The target is a BrnT family toxin from Hyphomicrobiales: MQHKYTWDEPKRVSNIEKHGIDFQDAVEVFSDPDALSFRSSAEHNEDRYLTIGRCNGRVITVVFTWRDEAIRLISARAARKEERQRYGP

The starting binder is a 67-residue minibinder: SKEIEEEILAKVKRLERIFKEMAKKGSSPEEIKKVLREFKKKMFKEYGPFAIIAFPDVDAIFASAVQ

The predicted pose of the binder on its target:
Amino acid sequence: MQHKYTWDEPKRVSNIEKHGIDFQDAVEVFSDPDALSFRSSAEHNEDRYLTIGRCNGRVITVVFTWRDEAIRLISARAARKEERQRYGP
Amino acid sequence: SKEIEEEILAKVKRLERIFKEMAKKGSSPEEIKKVLREFKKKMFKEYGPFAIIAFPDVDAIFASAVQ
């Protein structure tokens, strides 16, 4: 099965500027077998998901939605203290 | 696709049964977590990122089994 990740390009650029994380790298969390995933509150009439996982040796949090049989990334940031604690060492 | 979702759901149900049996036999949370990791690896290998739709459910099943 072929993988599909999508995002808004201006959002990818702004995410690098704000958080230092490129969506192209952030997708690595989806291959992390220790990642934790949650359903988040719905916004704009669609469910959002949150995955806490490792990317380039750091624990990050990726917010995404499932749309058109693809993962659409919304944001990627360093994990908060509480999120790192849930992820574990 | 609906076919793939049904396959994933069936595999999630099998995992839940495995966790219940492991807990019943006194398996440690660490042993159960190892099985969870291998399950996620296999799911991602077989279904790619589509498998992630099931991961909130399997994480909840794990948490329940180790309570």

The site lies mostly on the target's strands, including Lys4, Tyr5, Leu36 to Arg39, Tyr49, Phe64, Trp66 and Ile71, with helical Phe30 and nearby loops. It offers aromatic and aliphatic surfaces alongside charged groups. All structures and changes in binding described here are computed, not measured.

Each trial alters the parent, meaning the best binder so far. The starting binder cannot be placed reliably on the target, so its contacts are unknown.

## Trial 1: position 57

Asp57 to Ala removes a negative charge from the binder's third helix. The variant comes out behind in the prediction. Its placement is also uncertain, so no lost contact can be blamed.

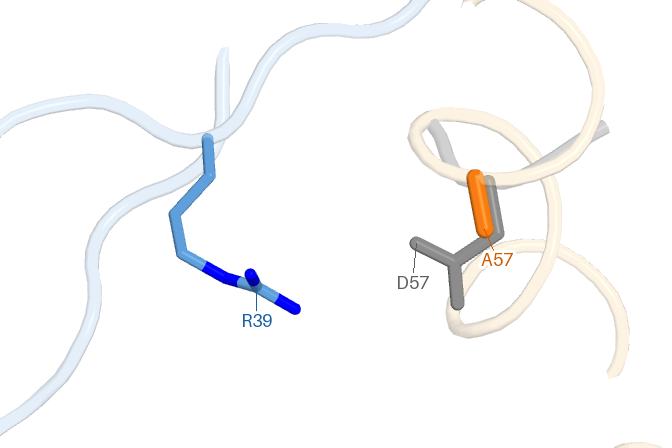
Asp57 to Ala near target Arg39, with the old side chain gray, the new one orange and target residues blue. Only one of the repeated predictions is pictured each time, with dashes for its possible hydrogen bonds; the description keeps to bonds found in a majority of the models.

## Trial 2: positions 37 and 59

Arg37 to Leu, in the second helix, and Asp59 to Leu, in the third, exchange two charges for hydrocarbon. The pair is predicted to weaken binding. Extra hydrophobic surface does not settle the binder into a position here.

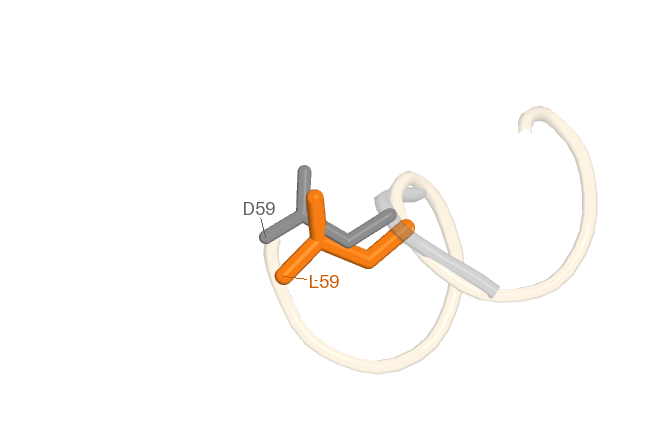
Asp59 to Leu, with the old binder overlaid on the new pose and no target residue close enough to draw.

## Trial 3: position 4

Ile4 to Met puts a flexible side chain in place of a branched one in the first helix. Predicted affinity is essentially unchanged. The pose stays unresolved, and the similar size and hydrophobicity of these residues may explain the indifference.

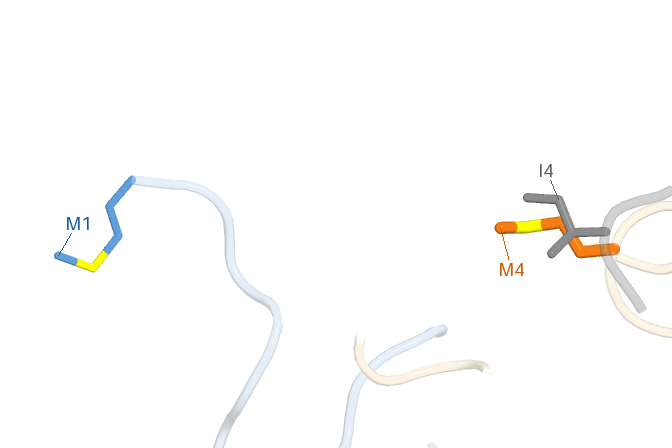
Ile4 to Met near target Met1.

## Trial 4: positions 40 and 52

Lys40 to Phe adds an aromatic ring to the second helix, while Ile52 to Gly removes a side chain from the third. The result is expected to be a weaker binder. No dependable contacts emerge, though glycine may cost both packing and helix stability.

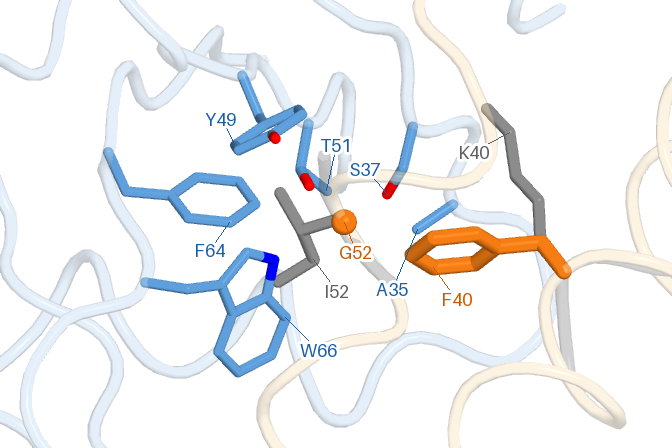
Lys40 to Phe and Ile52 to Gly, old binder overlaid on the new pose, near target Ala35, Ser37, Tyr49, Phe64 and Trp66.

## Trial 5: positions 44 and 59

Phe44 to Leu trims a hydrophobic residue in the second helix, and Asp59 to Leu removes a charge. Predicted affinity falls. With no trustworthy pose, the two effects cannot be separated.

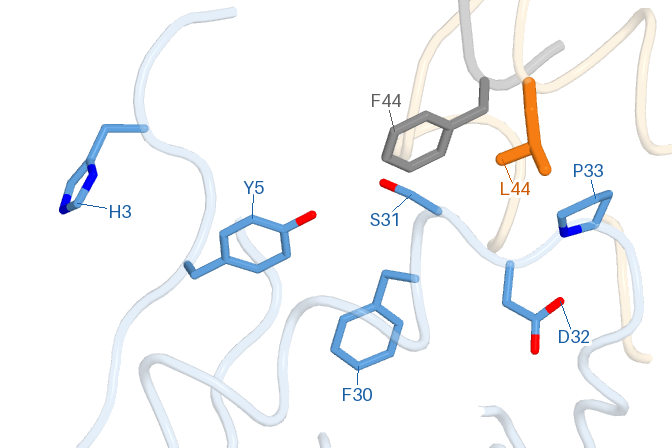
Phe44 to Leu near target His3, Tyr5, Phe30 and Pro33.

## Trial 6: positions 50 and 53

Phe50 to Leu and Ile53 to Asp make the third helix less aromatic and more acidic. Together they are expected to hurt binding. The placement remains doubtful, but burying an unpaired aspartate, if that happens, would be costly.

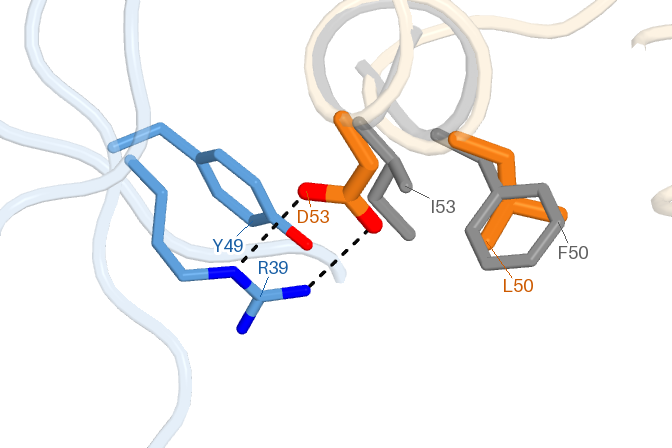
Phe50 to Leu and Ile53 to Asp, old binder overlaid on the new pose, near target Arg39 and Tyr49.

## Trial 7: position 40

Lys40 to Gly strips a long, charged side chain from the second helix. This variant finishes behind the parent in the prediction, again without a reliable pose. Since the trial with phenylalanine here also lost ground, lysine itself may supply something useful.

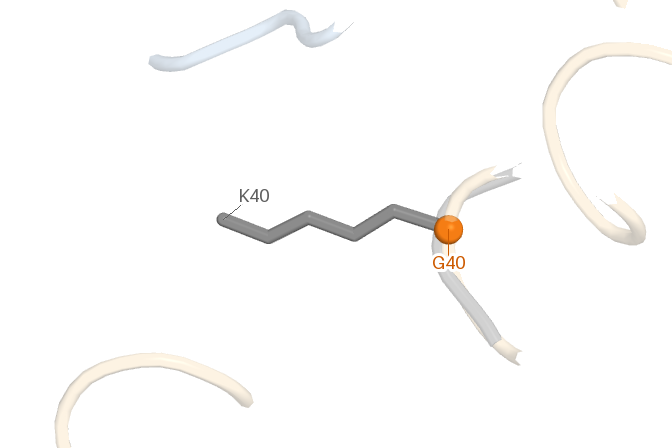
Lys40 to Gly, with the old binder overlaid on the new pose and no target residue within drawing range.

## Trial 8: positions 44 and 59

Phe44 to Ser exchanges a ring for a small polar group, and Asp59 to Ile exchanges an acid for branched hydrocarbon. The combination is predicted to weaken binding. There are no credible contacts to explain why.

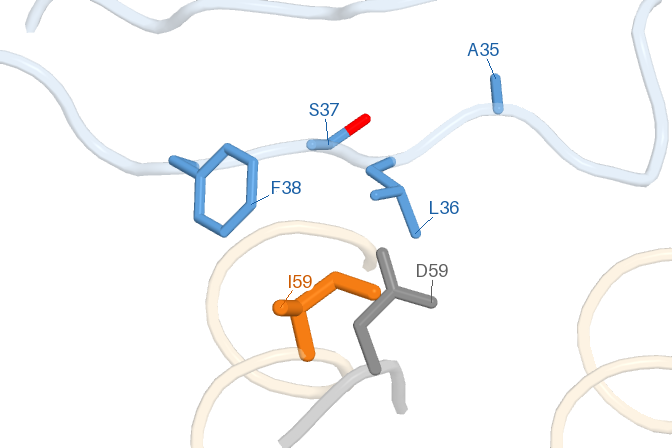
Asp59 to Ile near target Ala35, Leu36, Ser37 and Phe38.

## Trial 9: position 61

Ile61 to Val shortens a third-helix side chain by one carbon. The prediction comes out about level, and the parent is kept. Val61 makes no consistent contact with the target, suggesting that this position lies outside the interface.

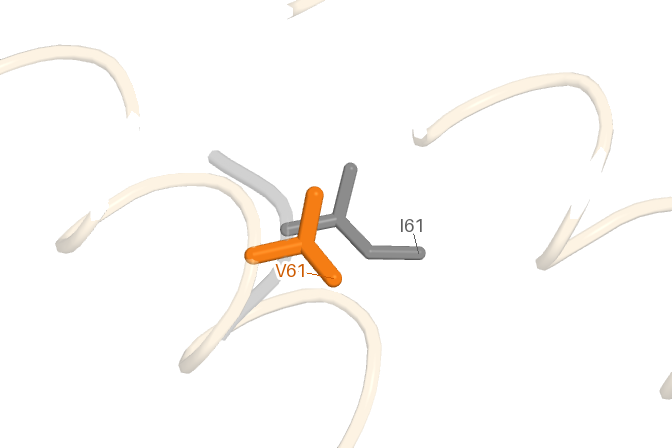
Ile61 to Val, with no target residue near enough to show.

## Trial 10: positions 49 and 59

Pro49 to Asp and Asp59 to Ala effectively move a negative charge toward the start of the third helix. Predicted affinity drops. The pose is still uncertain, and either the added charge or the removed one could be responsible.

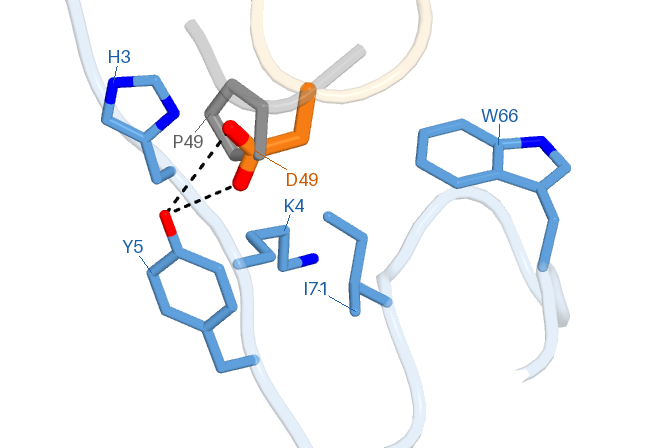
Pro49 to Asp near target His3, Lys4, Tyr5, Trp66 and Ile71.

## Trial 11: positions 37 and 52

Arg37 to Asn removes a positive charge, and Ile52 to His replaces hydrocarbon with a polar ring. This design is expected to be a weaker binder. It too lacks a dependable placement, leaving the cause open.

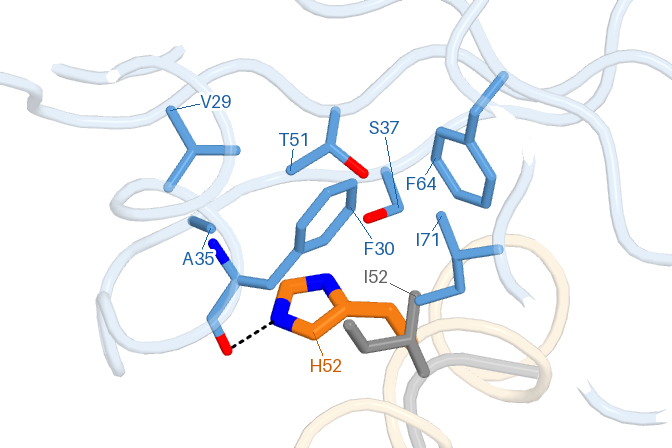
Ile52 to His near target Phe30, Ser37, Phe64 and Ile71.

## Trial 12: positions 49 and 56

Pro49 to Leu and Pro56 to Ala replace two prolines in the third helix, neither with known contacts. The pair is predicted to strengthen binding, and this variant becomes the parent.

The binder now has a defined pose. Leu49 rests against target Lys4, Tyr5, Trp66 and Ile71, while Ala56 fits against target Ser37, Phe38 and Tyr49. Leucine plausibly reaches further into a largely hydrophobic patch, and alanine restores a backbone hydrogen-bond donor that may steady the helix. Neither replacement is tested alone, so the credit belongs to the pair.

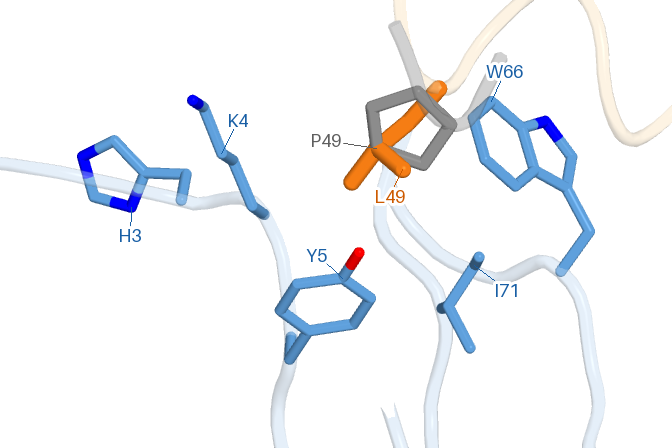
Pro49 to Leu near target His3, Lys4, Tyr5, Trp66 and Ile71.

## Trial 13: position 57

Asp57 to Ile replaces a residue that, in the parent, forms a salt bridge with target Arg39. Predicted affinity falls sharply, and the pose becomes unreliable. Isoleucine cannot pair with arginine, nor could alanine in trial 1, so this charge pair probably helps anchor the binder.

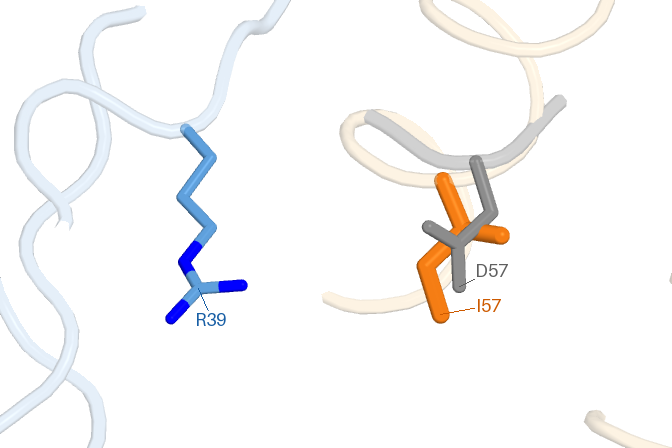
Asp57 to Ile beside target Arg39.

## Trial 14: positions 56 and 59

Ala56 to His enlarges the residue lying against target Ser37, Phe38 and Tyr49. Asp59 to Gln alters one that touches target Leu36 and hydrogen-bonds to the backbone of target Ser37. The variant comes out far behind in the prediction and loses its defined placement.

Histidine may be too bulky for the space, and the longer, neutral glutamine may disrupt the hydrogen bond. Every trial replacing Asp59 is predicted to weaken binding, but each also changes another residue.

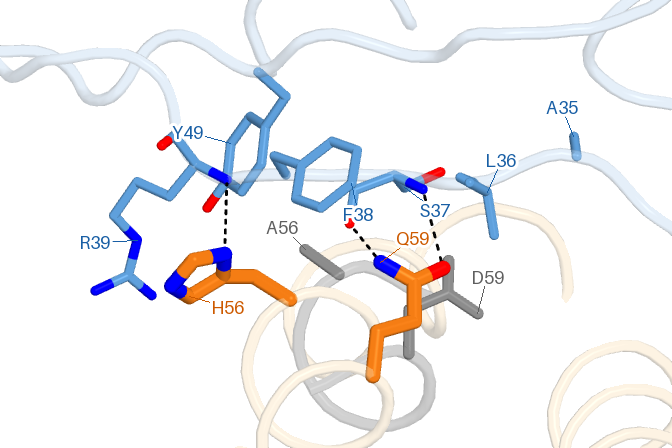
Ala56 to His and Asp59 to Gln near target Leu36, Ser37, Phe38, Arg39 and Tyr49.

## Trial 15: position 53

Ile53 to Pro changes a third-helix residue that leans on target Trp66. The result is expected to be a much stronger binder, and it becomes the parent.

Pro53 keeps the contact with target Trp66 and adds one with target Tyr49. Proline often sits well against aromatic faces, and its compact, nonpolar ring probably fits here better than isoleucine or the aspartate of trial 6. Although proline tends to disrupt helices, its effect depends on the surroundings.

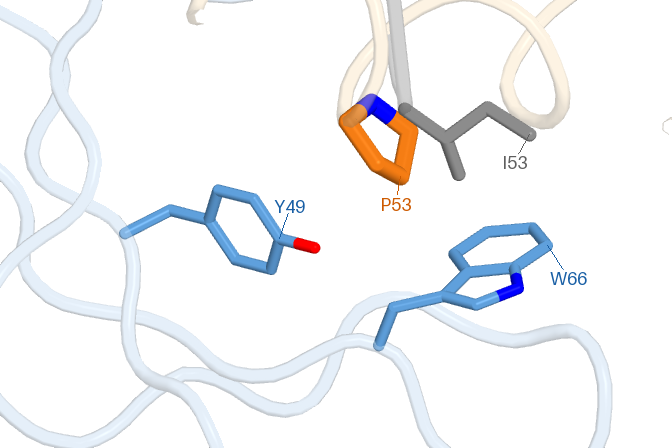
Ile53 to Pro beside target Tyr49 and Trp66.

## Trial 16: position 33

Lys33 to Arg keeps the positive charge at a second-helix position with no persistent target contact. It is expected to hurt binding, so the parent stays. Arg33 only grazes target Tyr87, which does not explain the loss.

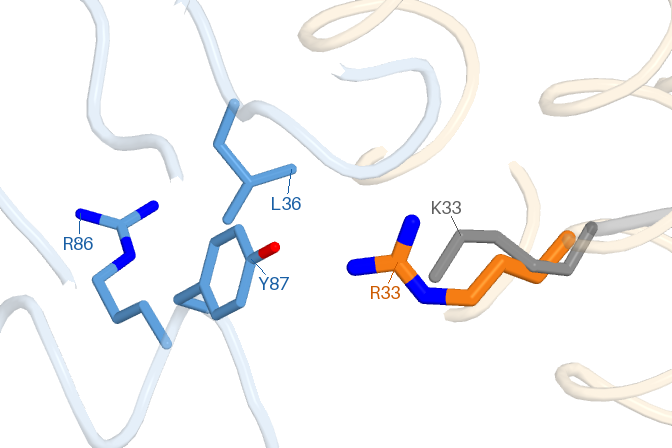
Lys33 to Arg near target Leu36, Arg86 and Tyr87.

## The final design

The best design overall comes from trial 15 and carries Pro49 to Leu, Ile53 to Pro and Pro56 to Ala: SKEIEEEILAKVKRLERIFKEMAKKGSSPEEIKKVLREFKKKMFKEYGLFAIPAFADVDAIFASAVQ

Its interface is modelled with confidence, and it comes out far ahead of the starting binder in the prediction.

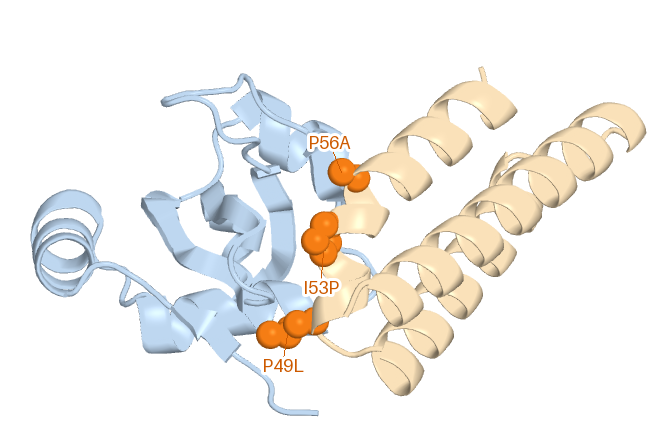
The final complex, with the target pale blue, the binder pale orange and the replaced side chains as orange spheres.

## What this target wants

The predictions favor a nonpolar face on the binder's third helix. Leu49 covers target Tyr5, Trp66 and Ile71, Phe50 meets target Met1 and Trp66, and Ile52 lies against target Phe30, Phe64 and Ile71. Compact side chains suit the next positions, with proline at 53 against target Tyr49 and Trp66, and alanine at 56 against the strand carrying target Ser37 to Arg39.

Polar partners complete the modelled interface. Asp57 pairs with target Arg39, and Asp59 hydrogen-bonds to the backbone of target Ser37. From the second helix, Arg37 forms a salt bridge with target Asp34 and Lys40 hydrogen-bonds to the backbone of target Ala35, while Lys41 and Phe44 rest on target Pro33 and Phe30, respectively.

The predictions argue most directly against removing the acid at 57, and also disfavor glycine at 40 and arginine at 33. More tentatively, since these come from paired replacements, they favor keeping Arg37, Phe44, Phe50, Ile52 and Asp59, and avoiding acids at 49 and 53 or bulk at 56.